Mutating a nanobody against the RsmE PUA-like domain

The target is the PUA-like domain-containing protein of ribosomal RNA small subunit methyltransferase E (RsmE), from Flavobacteriaceae.

Target sequence: MQLFHNPNISNKTKLFSFSKEESRHIVKVLRKKIGDKLDITNGMGWLFTSKIISADIKKCVVSIETKTLQPKKNQLLLLL

Starting nanobody, numbered sequentially along the chain: EVQLVESGGGLVQAGGSLRLSCVASGITIIHDVLAWYRQPPGNERDWVATILDDSTIYADSVKGRFTVSRDNAKNTLYLQMNSLEPEDTATYYCWDDKYNIWGQGTLVTVSS

Folding the sequences together gives this model.
């Protein structure tokens, strides 16, 4: 499960798109496809699990499946 | 038994508008991730827009011109296409993520 950091994702986010640079990395370098899973942290203790719904090299789009506030000890690790 | 059917395609002049519909049968789509894709003649299928509940994301090439919406009572997904350009010429497909199903497509031709 790949972990990505993005401060702009919140607990209200349902659909999320990556930057052009991250999208190129996900699609071209990591060769991810529709249906593949990604984890995202916002740097504020939240872990978001997601599923790729568009593997567009310029704008990779995911749907957020779960949103979990991590325990305090794990929150410090996610911030580092 | 599970089916998506697109309609509303046709020939339109550049600058015109069309509204596409995608009617689902055999499933209820109101909580699903739904998307529109298009396939220009001789090219690969391209992503256009995605909707989940009241969240939407658009490809940069259509943002500001296209609006995706749905009518939960009619189990129907819509694509409102405004300010159409010849580059929008394609067969348009709707897609449901949960069931990984596609419609048969509806052809949109934009003439200059």
């Amino acid at each position: 499960m790949q972990l990505f950091h993005n401060p702009n994702i919140s607990n209200k986010t349902k659909l999320f798109s990556f930057s052009k640079e991250e999208s190129r990395h996900i699609v071209k370098v990591l060769r991810k496809k529709i249906g593949d899973k990604l984890d995202i942290t916002n740097g504020m203790g939240w872990l978001f699990t997601s599923k790729i719904i568009s593997a567009d090299i310029k704008k990779c789009v995911v749907s957020i499946e779960t949103k979990t506030l991590q325990p305090k000890k794990n929150q410090l690790l996610l911030l580092l | 038994e599970v089916q998506l059917v697109e309609s509303g395609g046709g020939l339109v002049q550049a600058g015109g508008s069309l509204r596409l519909s995608c009617v689902a049968s055999g499933i209820t789509i109101i909580h699903d991730v739904l998307a529109w894709y298009r396939q220009p003649p001789g090219n690969e299928r391209d992503w256009v827009a995605t909707i989940l509940d009241d969240s939407t994301i658009y490809a940069d090439s259509v943002k500001g011109r296209f609006t995706v919406s749905r009518d939960n009572a009619k189990n129907t997904l819509y694509l409102q296409m405004n300010s159409l350009e010849p580059e929008d010429t394609a067969t348009y497909y709707c897609w449901d993520d949960k069931y990984n199903i596609w419609g048969q497509g509806t052809l949109v031709t934009v003439s200059s």

All structures and binding changes here are computational predictions, unconfirmed by measurement.

1. Is there any binding benefit from L52I+D53E+D97F? None: it is predicted to be a large liability. In the parent sequence, CDR2 residue L52 packs against target K14 and L15, while D53 and CDR3 residue D97 form salt bridges with target K14 and K51. The candidate has no reliable pose. Removing one bridge and lengthening the other's acid could both contribute.

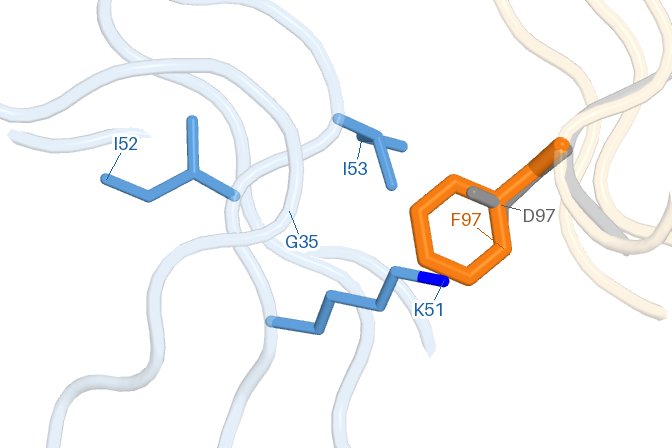
D97F overlaid on the earlier pose near target K51 and I53, with the old side chain gray, the new one orange and target residues blue. The close-ups each come from a single predicted structure, whose polar contacts are dashed; only those that persist from model to model count as bonds in the text.

2. Would you expect V33R+T50I+D53H to help this binder engage the target? No, it should hinder engagement severely. V33 in CDR1 and T50 in CDR2 both rest on target I53, and T50 also meets target L15. No dependable pose emerges, perhaps because arginine brings charge to a hydrophobic patch while histidine gives up the bridge to target K14.

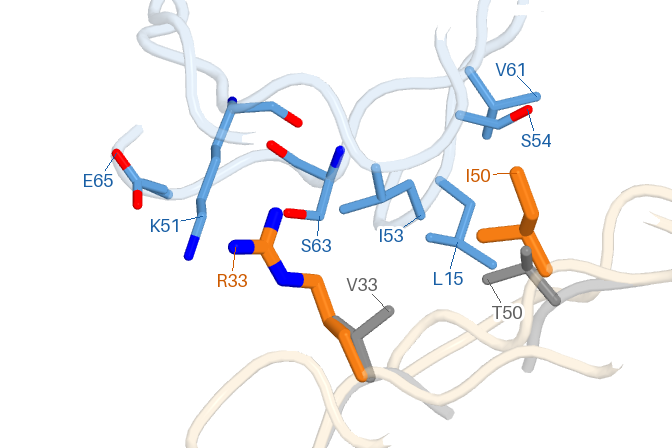
V33R+T50I overlaid on the earlier pose near target L15 and I53.

3. Would the binder bind better or worse after T50F+T56W? Better, by prediction, so this becomes the parent sequence. F50 trades target L15 for S54 and V61 while keeping I53, plausibly covering that strand surface more fully. Position 56 only grazes target L15 either way. Binder V33 and Y37 lose their packing and backbone hydrogen bond, respectively, with target I53. Framework W47 leaves target S54 and hydrogen-bonds to target D56, which binder D46 also approaches despite their like charges.

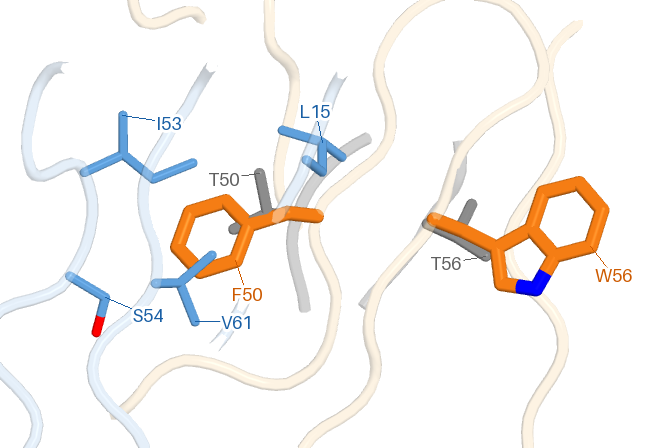
T50F+T56W with target L15, I53, S54 and V61.

4. In your view, is L52Y+S55E a gain or a loss for binding? A predicted loss. Y52 keeps leucine's contacts with target K14 and L15. E55, also in CDR2, swaps serine's packing on target L15 for packing on T13 and K14, and hydrogen-bonds to the backbone of K14 and L15. Binder W47 regains target S54, but binder K63 nears target K59, a possible repulsion.

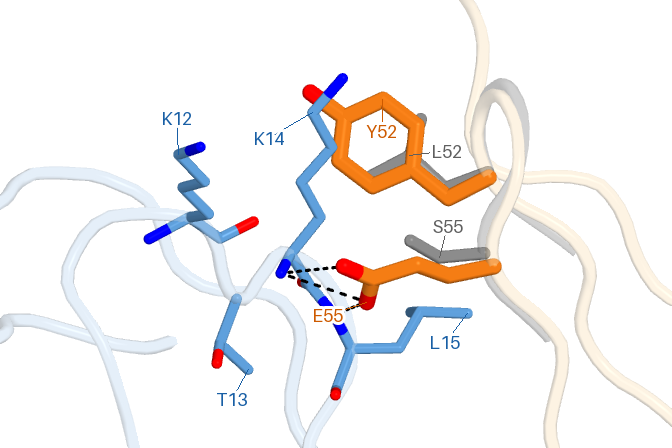
L52Y+S55E with target T13, K14 and L15.

5. Is F50R+I57E expected to increase affinity? No, a large decrease is expected. F50 covers target I53, S54 and V61, and I57 in CDR2 lies against target L15, F16, S17 and V61. The candidate finds no convincing pose, probably because two charges replace hydrophobic side chains on a largely nonpolar surface.

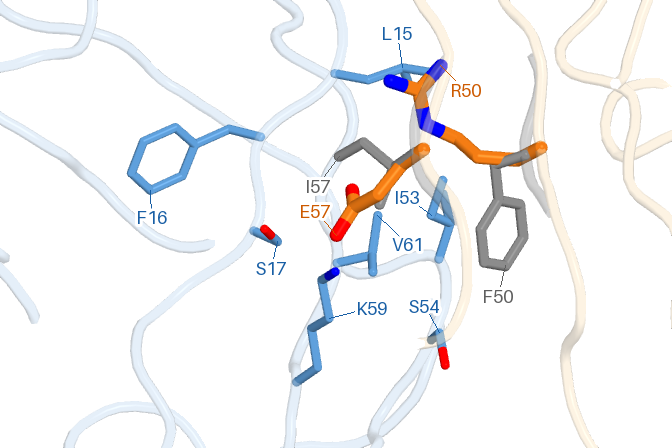
F50R+I57E overlaid on the earlier pose near target L15, I53 and V61.

6. How does S55E alone compare with the parent sequence? It is predicted to underperform. Glutamate again packs against target T13 and K14 and hydrogen-bonds to the backbone of K14 and L15. These added contacts do not explain the loss, though pulling a charge out of water without forming a salt bridge may be costly.

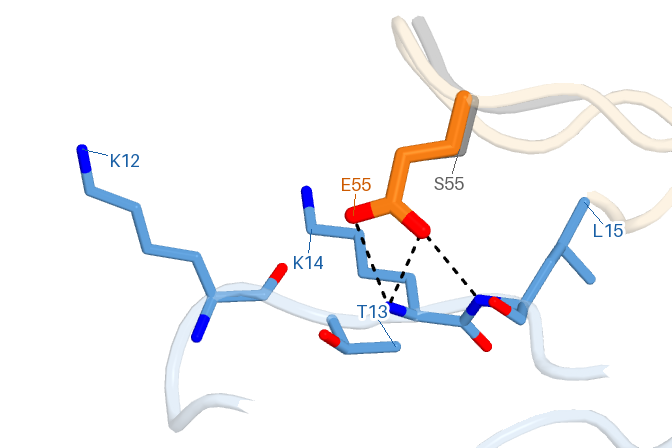
S55E with target T13, K14 and L15.

7. Does L52W+S55Q+Y58W bring any binding benefit? Yes, a predicted benefit, and all three mutations enter the parent sequence. W52 keeps target K14 and L15 and reaches S63. Q55 packs on target T13 and K14 and hydrogen-bonds to the backbone of K12, K14 and L15. Unlike glutamate, its neutral amide can donate to backbone carbonyls, which may suit this loop. W58 retains tyrosine's backbone hydrogen bond to target K59. No single mutation can be credited.

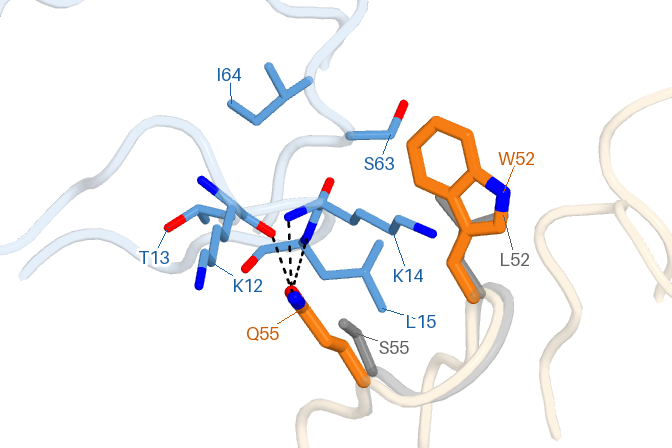
L52W+S55Q with target K12, K14, L15 and S63.

8. Would you expect D54N+D97Y to help engagement? No, it should hinder it greatly, and the modelled pose is unreliable. D54 in CDR2 only brushes target K14, whereas D97 pairs with target K51. Losing that pair is the likelier cause, although both mutations remove negative charge facing a lysine-rich target.

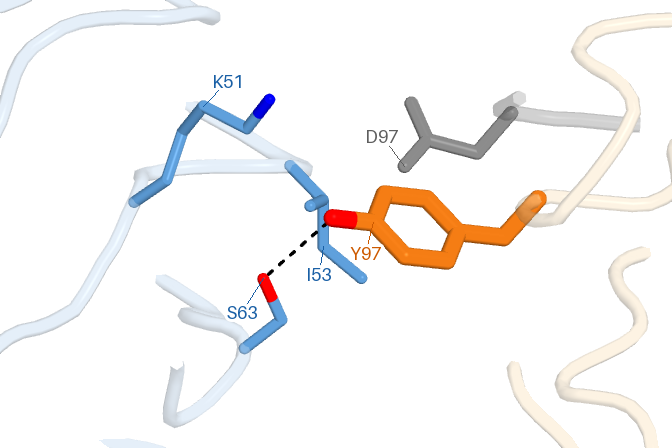
D97Y with target K51, I53 and S63.

9. Would binding be better or worse after V33A+W58F+D97S? Much worse, the prediction suggests, with no trustworthy pose. V33 has only slight contact with target I53 and S63, and W58 bonds to target K59 through backbone, which phenylalanine could in principle preserve. Suspicion again falls on the missing bridge from D97 to target K51.

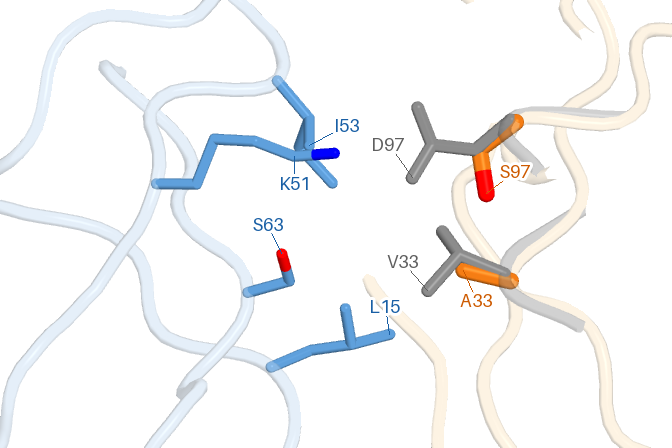
V33A+D97S overlaid on the earlier pose near target K51, I53 and S63.

10. Would you call F50K+W52F+I57V a gain or a loss? A large predicted loss, without a credible pose. Lysine puts charge where F50 meets target I53 and V61. The other mutations shrink side chains that share target L15, so all three could weaken the hydrophobic core of the interface.

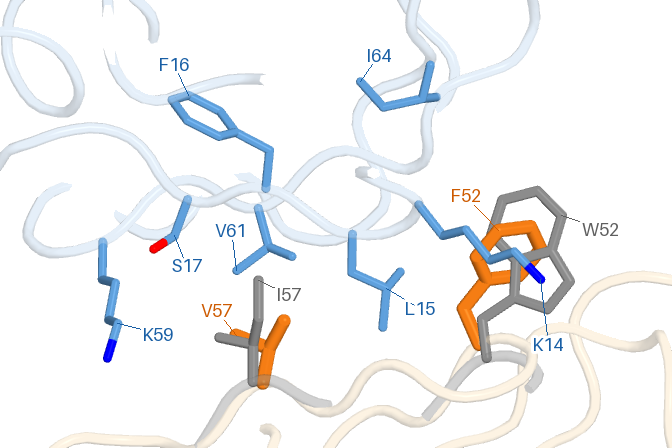
W52F+I57V overlaid on the earlier pose near target K14, L15 and V61.

11. Is F50I expected to raise affinity? No, a sharp decrease is expected. This mutation alone leaves the pose uncertain, so hydrophobicity is apparently not enough. A flat ring may fit target I53, S54 and V61 better than a branched chain, though the smaller threonine did support a pose in the starting design.

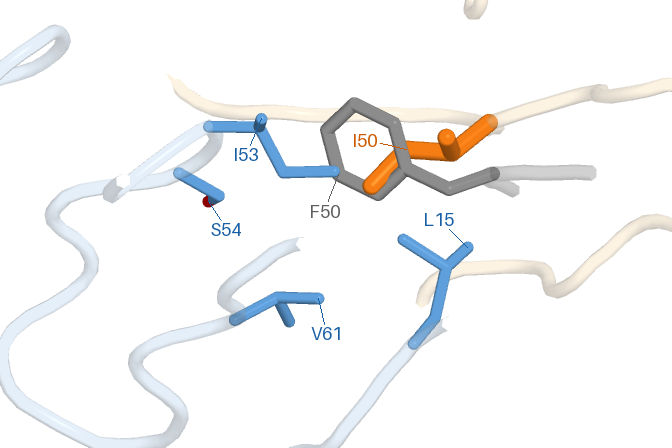
F50I with target I53, S54 and V61.

12. How does I51R+D53T+D97L compare with the parent sequence? It is predicted to underperform by a wide margin, with no settled pose. I51 in CDR2 hardly reaches target L15, but D53 and D97 pair with target K14 and K51. Removing both acids and adding arginine probably makes the binder a poor electrostatic match.

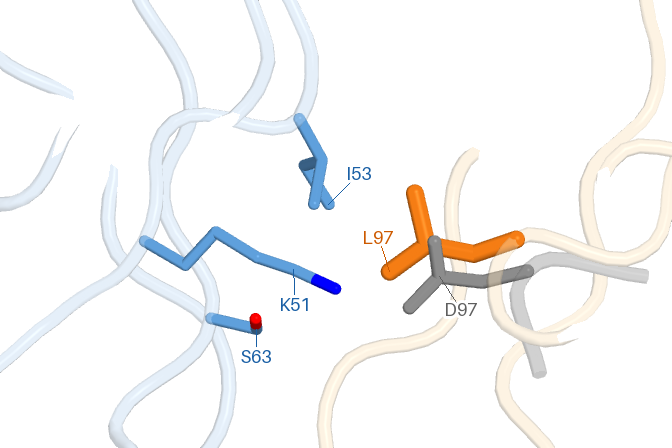
D97L overlaid on the earlier pose near target K51 and I53.

13. Any binding benefit from F50Y+I51F+D53S? None: a large liability is predicted, and no reliable pose appears. Tyrosine adds a hydroxyl to the ring facing target I53 and V61, F51 adds bulk next door, and serine cannot form a salt bridge with target K14. Any of these could be responsible.

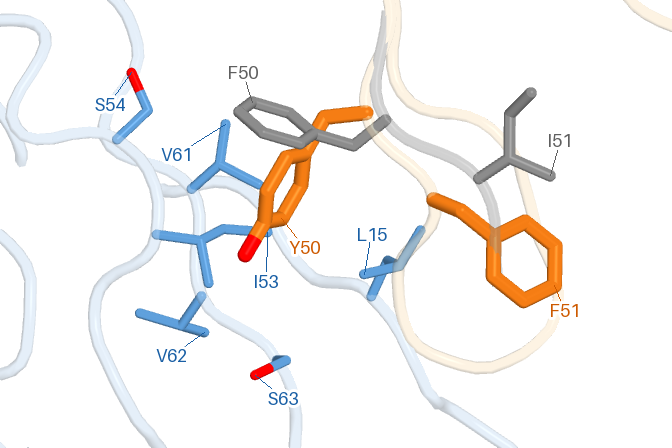
F50Y+I51F overlaid on the earlier pose near target L15, I53 and V61.

14. Would you expect D32N to help engagement? No, predicted engagement is about the same, and the parent sequence keeps D32. Neither side chain at this CDR1 position holds a lasting target contact, which suggests that not every acid on the binder matters.

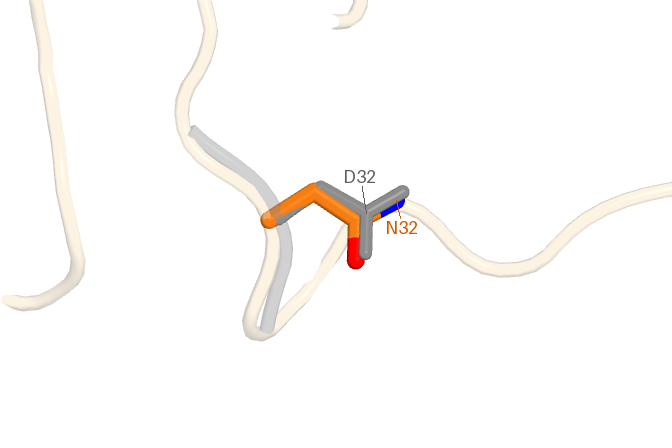
D32N, with no target residue close enough to be drawn.

15. Would the binder bind better or worse after W52I+D97N? Worse, according to the prediction. I52 keeps target K14 and L15 but loses S63, and binder Q55 loses its hydrogen bond to the target L15 backbone. N97 gives up the salt bridge to target K51 and merely skims I53. Both mutations thin the interface, so their shares cannot be separated.

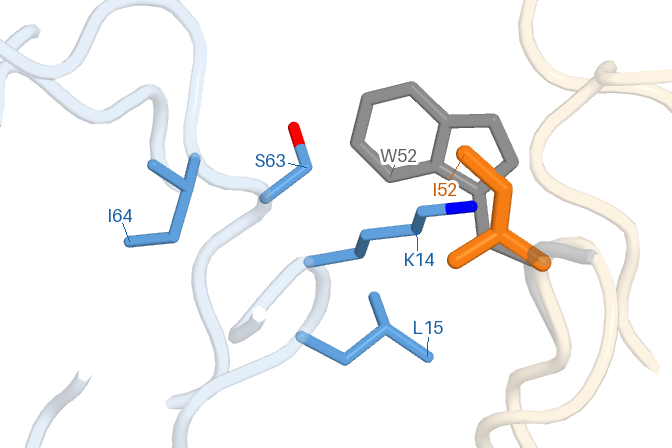
W52I with target K14, L15 and S63.

16. Is W56T a gain or a loss for binding? A predicted gain, and it is kept. Tryptophan only grazed target L15, and the restored threonine has no steady target contact, so contacts do not explain the improvement. The result suggests that T50F drove the gain in candidate 3.

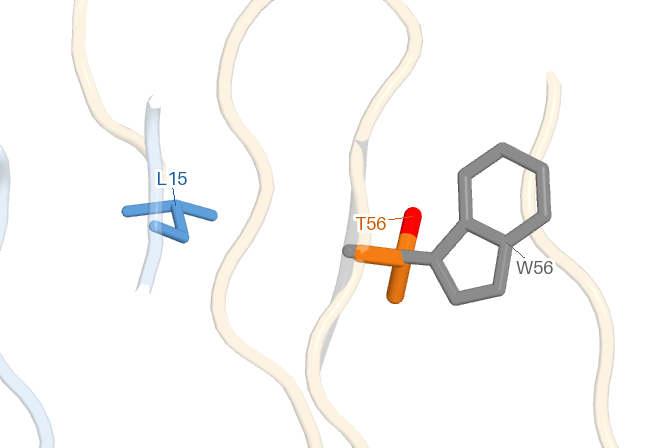
W56T with target L15.

The best design carries T50F+L52W+S55Q+Y58W and is predicted to bind far better than the start, with a confidently modelled interface.

Final sequence: EVQLVESGGGLVQAGGSLRLSCVASGITIIHDVLAWYRQPPGNERDWVAFIWDDQTIWADSVKGRFTVSRDNAKNTLYLQMNSLEPEDTATYYCWDDKYNIWGQGTLVTVSS

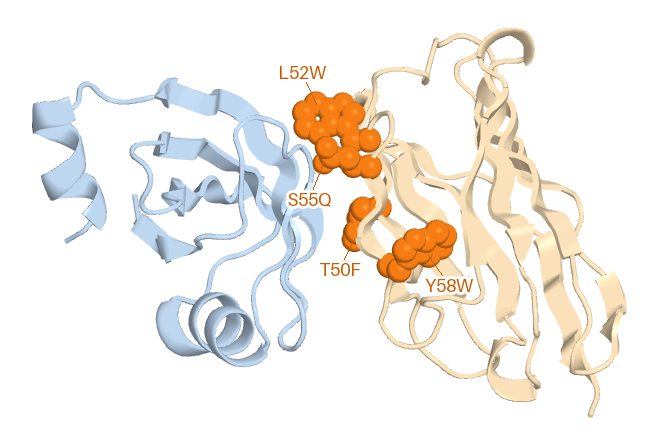
The final complex, with the target pale blue, the binder pale orange and side chains that differ from the start as orange spheres.

The predictions favor a hydrophobic center built from CDR2: phenylalanine at 50 over target I53, S54 and V61, tryptophan at 52 across target K14, L15 and S63, and isoleucine at 57 along target L15 to S17 and V61. At the edges, they favor neutral Q55 against the target backbone around K12 to L15, though W52 and Q55 were only introduced together with W58. Binder W47 hydrogen-bonds to target D56, and W58 to target K59 through backbone.

Around this center, the predictions favor keeping binder D53, D60 and D97 paired with target K14, K59 and K51, respectively. D60 was never varied, and every candidate replacing D53 or D97 fell behind, though always alongside other mutations. The clearest things to avoid are isoleucine at 50, glutamate at 55 and tryptophan at 56, each disfavored in a single-mutation comparison. Charges at 50 or 57 also look unfavorable, on evidence from combined mutations.